# Side-chain swaps in a minibinder against beta-lactamase

The starting design is a 93-residue minibinder that lays two helices against a beta-lactamase from Pseudomonadota. All structures and outcomes described here are computed predictions, and none comes from a laboratory measurement.

Target sequence, possibly one domain of the protein: MMLGVMYAKGQGVKQDDFEAVNWYRKAAEQGDADAQAILGFLYLLGERGVQVNKSLAKEWFGKACDNGNQKGCEYYGKLNRGER

Starting binder: SIEFLEYVQEELPQIIQEKKNEMKELIKLYKEAKKAGKKEDAKEILEELKSKRERVQIVLDLVKENPDKFPDKDRKLLEELDKELEKFIAENQ

The binder's first helix runs from a hydrophobic patch around target Ile38 and Phe41 to a target loop carrying Glu47 and Arg48. Its second helix covers target Leu44 and Leu45, with salt bridges on either side. Each mutant is compared with the parent, meaning the best design up to that point.

## The N-terminus and the start of the first helix

Binder Tyr7 rests its ring against target Tyr24 and Ile38, and p.Tyr7Thr replaces that ring with a short, branched side chain. The mutant ranks far worse than the parent. It cannot be placed reliably on the target, so its contacts are unknown. Threonine probably falls short of the surface that tyrosine covers, and it is also less suited to a helix.

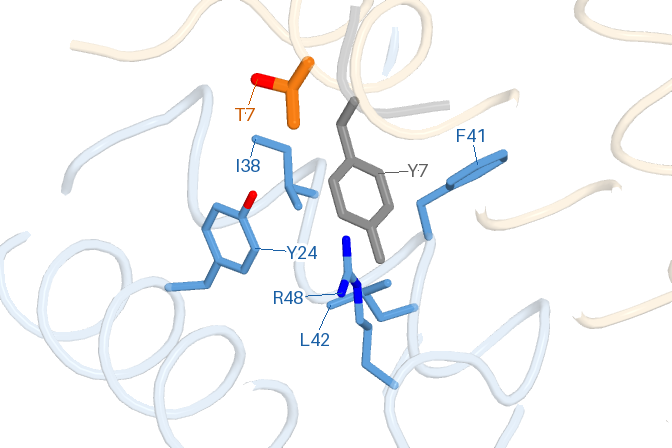
The p.Tyr7Thr swap, with the old side chain in gray, the new one in orange, and target residues including Tyr24, Ile38 and Phe41 in blue. In every panel, a dashed line is a polar contact in that particular model; the discussion ignores those that don't recur across predictions.

At the tip of the binder, Ser1 lies in a loop against target Met1. With p.Ser1Ile, predicted binding is much weaker, and no dependable arrangement of the complex emerges. A bulky hydrophobic group may disturb how the N-terminus settles, though there are no contacts to check this against.

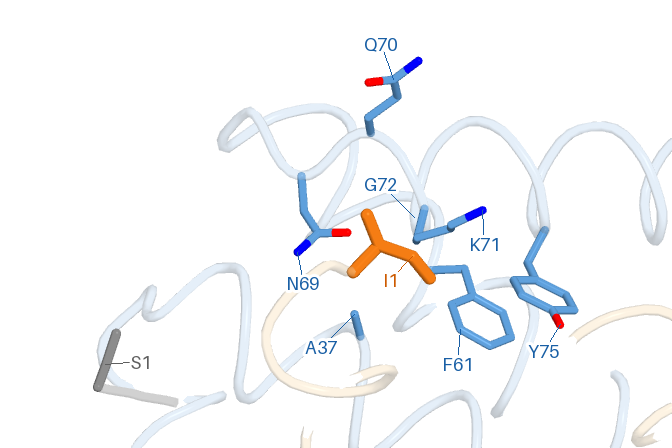
The p.Ser1Ile mutant laid onto the parent's pose, near target Ala37, Asn69, Lys71 and Tyr75.

The swap p.Val8Ser puts a small polar residue where binder Val8 meets the ring of target Phe41. This mutant comes out far behind in the prediction, and its position on the target is uncertain. The likely cost is hydrophobic contact: valine's methyl groups suit an aromatic surface, whereas a hydroxyl would give up water there for little in return.

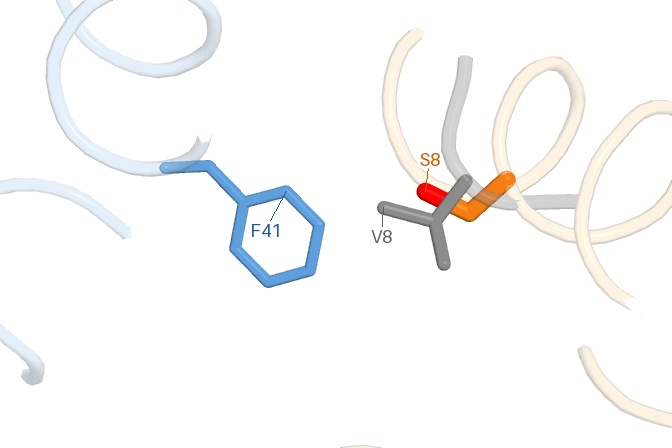
The p.Val8Ser mutant superimposed on the parent's pose, beside target Phe41.

Binder Glu3, in the loop just before the first helix, only grazes target Asp34. The swap p.Glu3Thr makes it shorter and neutral. The mutant ranks far better and becomes the parent. Thr3 itself just brushes target Asp34 and Ile38, but the backbone of binder Phe4 gains a hydrogen bond to Asp34, while binder Leu5 loses contact with target Lys71. Removing a negative charge plausibly lets Asp34 approach the start of the helix, where backbone NH groups lack partners. Threonine is also good at capping helices, which may help.

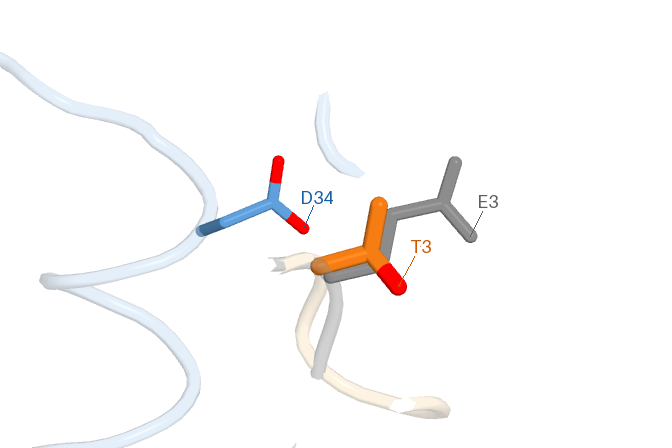
The p.Glu3Thr swap next to target Asp34.

## Around target Leu45

In the new parent, binder Lys19 forms a salt bridge with target Glu47 and a hydrogen bond to the backbone of target Leu45. Introducing an aromatic ring with p.Lys19Phe leaves the ranking about the same, so lysine stays. Phe19 finds no lasting contact, and binder Glu18 is no longer close to the like charge of Glu47. Lost attraction and relieved repulsion may cancel, or the lysine's bonds may simply be worth little.

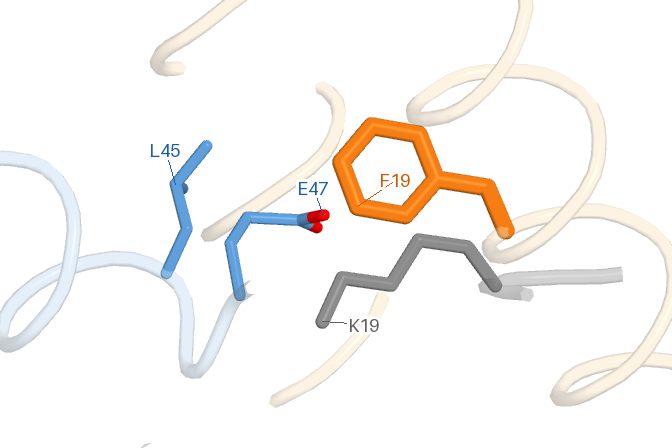
The p.Lys19Phe swap with target Leu45 and Glu47.

On the second helix, p.Arg55Leu replaces a binder arginine that leans on target Leu45 and Val52. Predicted binding is essentially unchanged, and the parent is kept. Leu55 touches Leu45 but not Val52. Elsewhere, binder Ile15 gains contact with Leu45, and binder Glu54 loses contact with target Arg84. The arginine seems to contribute mainly nonpolar contact here, which leucine can also supply.

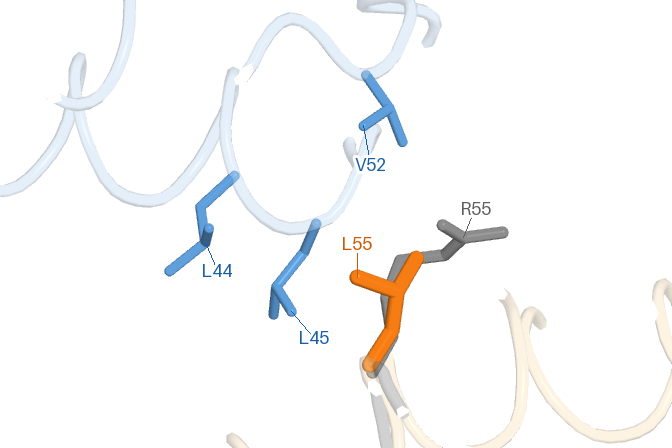
The p.Arg55Leu swap among target Leu44, Leu45 and Val52.

## The first helix, from the N-terminal loop to target Glu47

With Thr3 in place, binder Ser1 makes only glancing contact with target Met1. The swap p.Ser1Tyr gives a much poorer predicted binder. The new ring merely skims target Asp32, which does not explain so large a drop. Since isoleucine also fares badly here, the position may prefer a small side chain.

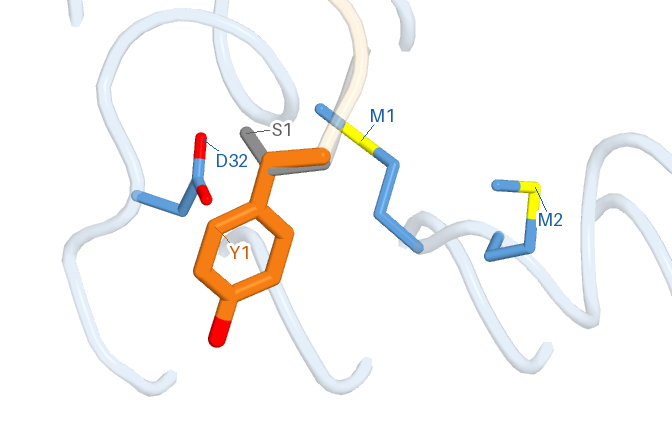
The p.Ser1Tyr swap near target Met1, Met2 and Asp32.

Binder Ile15 sits against target Glu47, and p.Ile15Val trims it by one carbon. The mutant ranks worse. Val15 still touches Glu47, so no partner is lost, but the smaller side chain may fill the space beside the target loop less snugly.

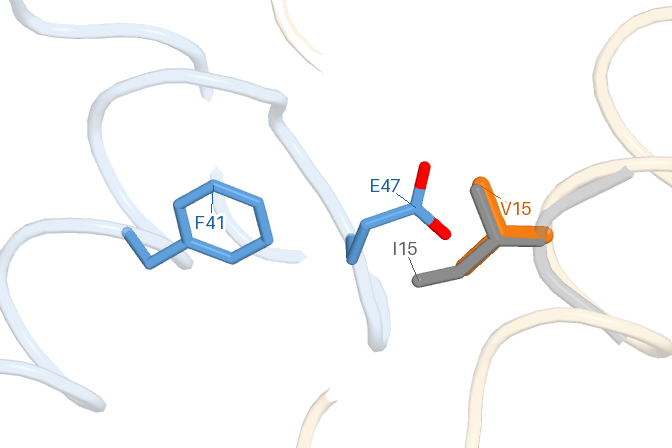
The p.Ile15Val swap with target Phe41 and Glu47.

The neighbouring binder residue, Gln14, lightly contacts target Arg48 in this parent. The swap p.Gln14Glu keeps its shape and adds a negative charge. The mutant comes out level in the prediction and is not carried forward. Glu14 does form a salt bridge with Arg48, but such pairs often gain little overall, and this one may only repay the cost of displacing water from the charges.

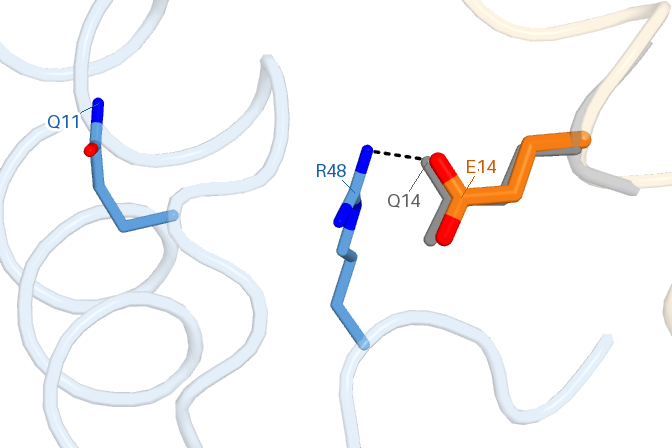
The p.Gln14Glu swap with target Gln11 and Arg48.

Binder Phe4 nestles among target Ala37, Ile38, Phe41, Lys71 and Tyr75, with its backbone bonded to target Asp34. The swap p.Phe4Tyr adds a hydroxyl to the tip of its ring. Predicted binding is far weaker, and the complex no longer has a trustworthy geometry. The pocket probably lacks either room or a hydrogen-bond partner for the extra oxygen. A swap that looks conservative in sequence can be drastic at an enclosed site.

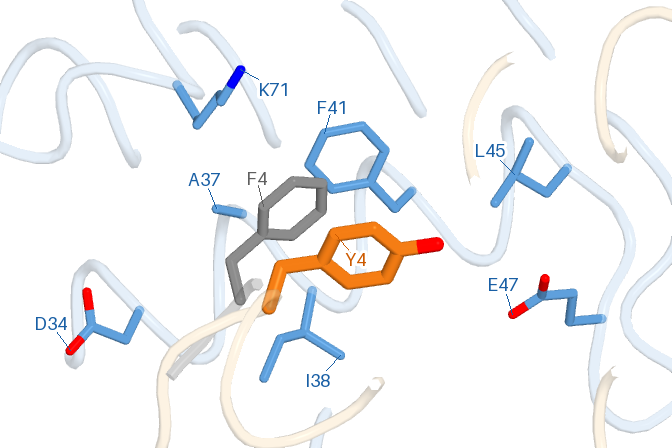
The p.Phe4Tyr swap among target Asp34, Ala37, Ile38, Phe41 and Lys71.

Farther along the helix, binder Glu18 holds its negative charge close to that of target Glu47. Shortening it with p.Glu18Asp yields a better predicted binder, which becomes the parent and retains Thr3. Asp18 remains near the like charge but now also fits against Glu47, and binder Ile15 gains contact with target Leu45. Binder Glu22 comes near Glu47 as well, so relief of repulsion is an unlikely explanation. More probably, the shorter side chain lets the helix sit closer.

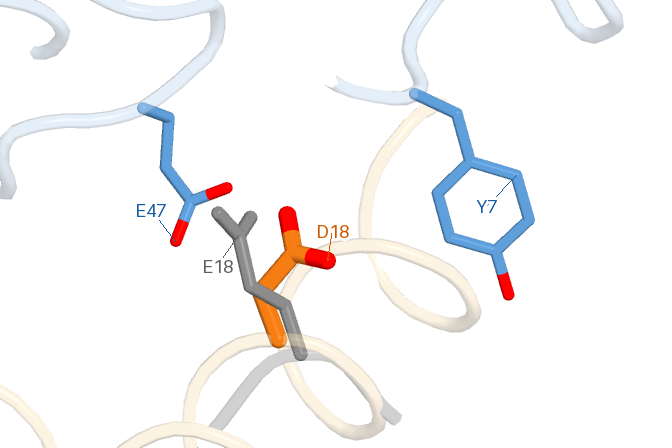
The p.Glu18Asp swap beside the target's Tyr7 and Glu47.

In this parent, binder Phe4 keeps its backbone bond to target Asp34 and its pocket, lined by target Ala37, Ile38, Phe41, Lys71 and Tyr75. The swap p.Phe4Asn exchanges the ring for a small amide. The mutant ranks far worse, with no reliable placement on the target. Asparagine would leave the pocket underfilled and, like tyrosine, bring a polar group into it. Together, the two suggest a need for a large, wholly nonpolar side chain.

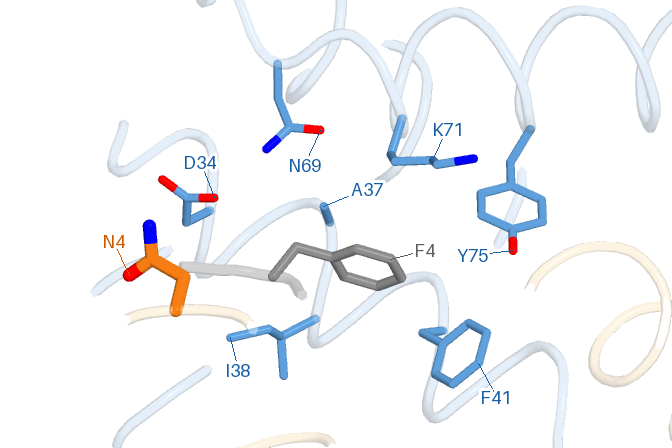
The p.Phe4Asn mutant laid onto the parent's pose, among target Ala37, Ile38, Phe41, Lys71 and Tyr75.

## The middle of the first helix

Binder Ile15 now touches both Leu45 and Glu47 of the target, and p.Ile15Arg places a long, positively charged side chain there. The mutant falls far behind in the prediction. Arg15 lies against Glu47 and forms a salt bridge with it, but gives up Leu45. Binder Asp18 also parts from Glu47, and binder Lys19 loses its hydrogen bond to the Leu45 backbone. The arginine appears to win its charge pair at the expense of the surrounding fit.

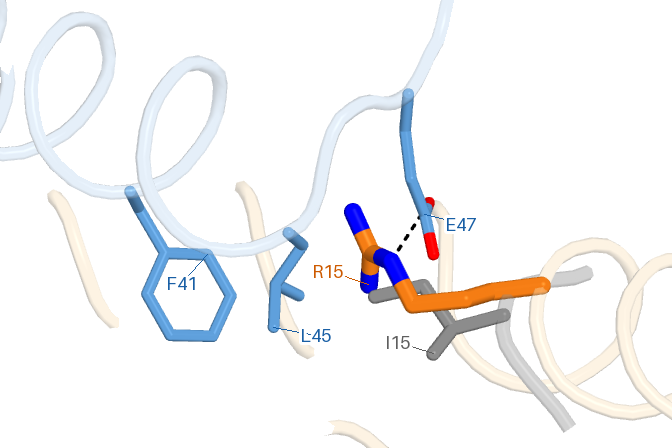
The p.Ile15Arg swap with target Phe41, Leu45 and Glu47.

Binder Glu10 pairs with target Lys9 in the starting design but has no consistent partner in the current parent. Neutralizing it with p.Glu10Gln makes no appreciable difference to the ranking, and glutamate remains. Gln10 rests against Lys9, but this position seems too peripheral for the change to matter.

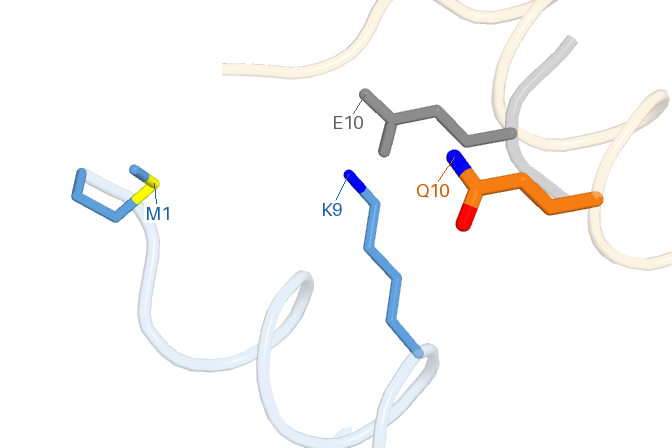
The p.Glu10Gln swap near target Met1 and Lys9.

The swap p.Ile15His sets a flat, polar ring where binder Ile15 meets target Leu45 and Glu47. The result is a poorer predicted binder. His15 hydrogen-bonds to Glu47 but loses isoleucine's packing. Binder Asp18 no longer fits against Glu47, binder Glu22 is farther from it, and binder Lys19 loses its bond to the Leu45 backbone. With valine, arginine and histidine all behind isoleucine, nonpolar shape seems to count for more here than a polar bond.

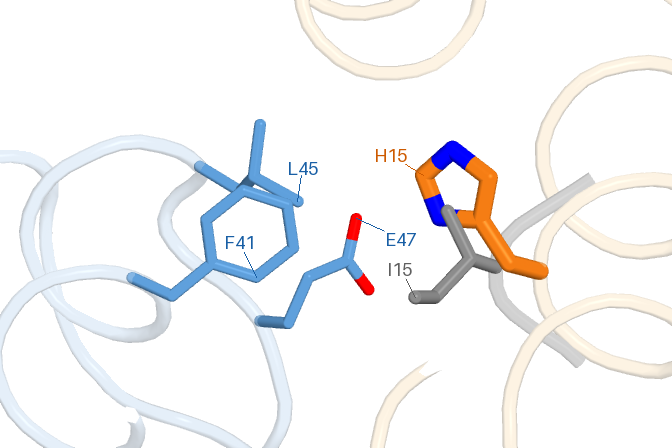
The p.Ile15His swap beside target Phe41, Leu45 and Glu47.

Binder Asp18 touches target Glu47 despite their shared charge, and p.Asp18Asn removes the binder's charge at nearly constant size. The mutant ranks about even with the parent, so aspartate is retained. Asn18 turns the like-charge pairing into a hydrogen bond with Glu47. Because aspartate outranks glutamate and asparagine matches aspartate, length probably matters more than charge at this position.

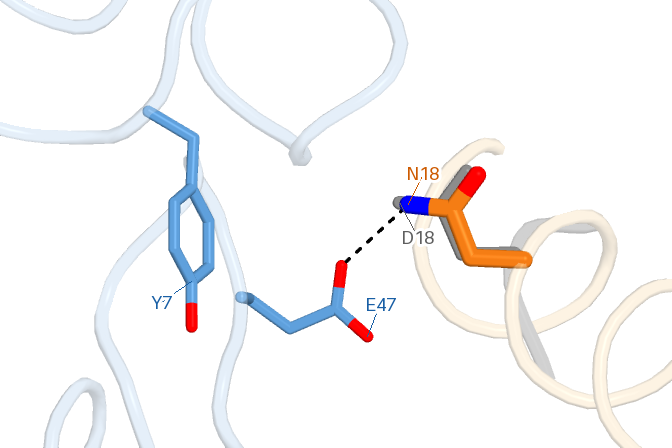
The p.Asp18Asn swap with the target's Tyr7 and Glu47.

## Both helices at target Phe41

From the second helix, binder Leu62 reaches target Phe41 and Lys71. With the shorter, more polar side chain of p.Leu62Thr, predicted binding is much weaker. Thr62 makes no persistent contact with the target, although binder Ile58 picks up target Tyr75. Leucine likely helps close off the hydrophobic patch it shares with binder Phe4, and threonine lacks the reach.

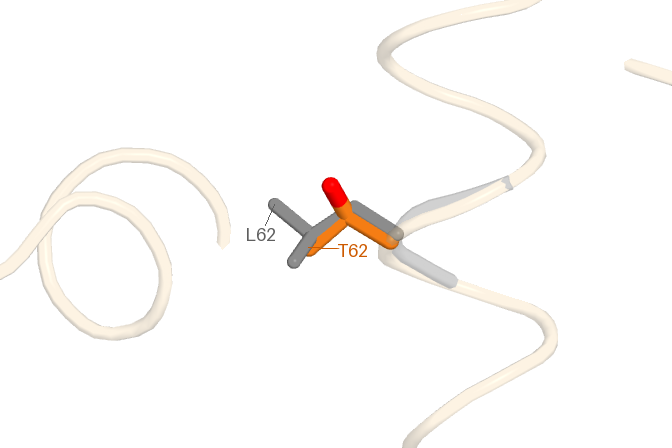
The p.Leu62Thr swap, with the parent laid onto the mutant's pose and no target residue close enough to be drawn.

The swap p.Phe4Tyr is also made in the parent carrying Asp18, where binder Phe4 still bonds to target Asp34 through its backbone and contacts target Ala37, Ile38, Phe41, Lys71 and Tyr75. The mutant again ranks far worse and cannot be positioned with any certainty. The gain farther along the helix apparently does not make up for a hydroxyl in this pocket.

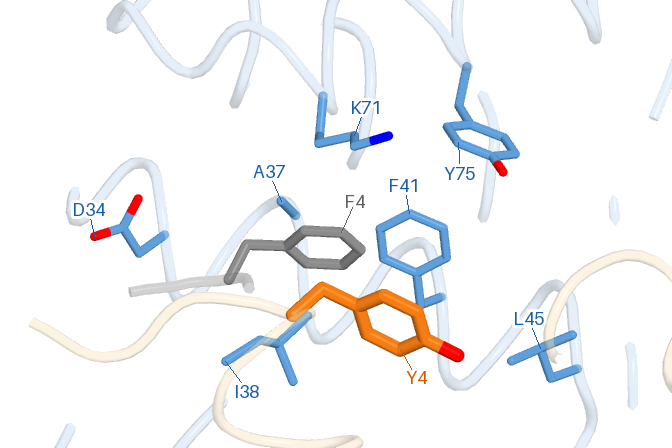
The p.Phe4Tyr swap in the Asp18 parent, surrounded by target Ala37, Ile38, Phe41, Lys71 and Tyr75.

## The whole interface

The best design of the series is p.Glu3Thr/p.Glu18Asp. It ranks far better than the starting design, and its interface is predicted with confidence.

Its sequence: SITFLEYVQEELPQIIQDKKNEMKELIKLYKEAKKAGKKEDAKEILEELKSKRERVQIVLDLVKENPDKFPDKDRKLLEELDKELEKFIAENQ

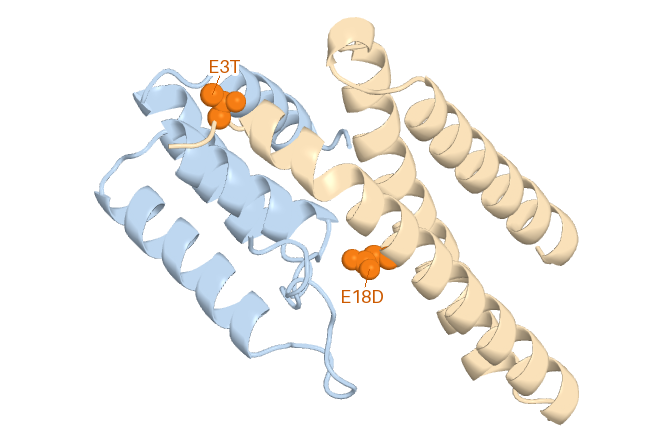
The whole complex, with the target in pale blue, the binder in pale orange, and the side chains changed by p.Glu3Thr/p.Glu18Asp as orange spheres.

The predictions favor a binder that covers the target's hydrophobic surface around Ile38, Phe41 and Leu45 with closely fitting side chains. On the binder, that means phenylalanine at position 4, the aromatic ring of Tyr7, and aliphatic residues at Val8, Ile15 and Leu62. Binder Ile58 and Val59 extend this contact, and binder Glu54, Asp61 and Glu65 add salt bridges, though no mutant tests these positions.

Around that core, the predictions favor compact binder residues: serine at position 1, threonine at position 3 near target Asp34, and aspartate or asparagine at position 18 beside target Glu47. Binder positions 10, 14, 19 and 55 each tolerate the one swap tried. The changes to avoid are bulk at position 1, smaller or more polar side chains in the core, and any trade of nonpolar fit at position 15 for a salt bridge or hydrogen bond.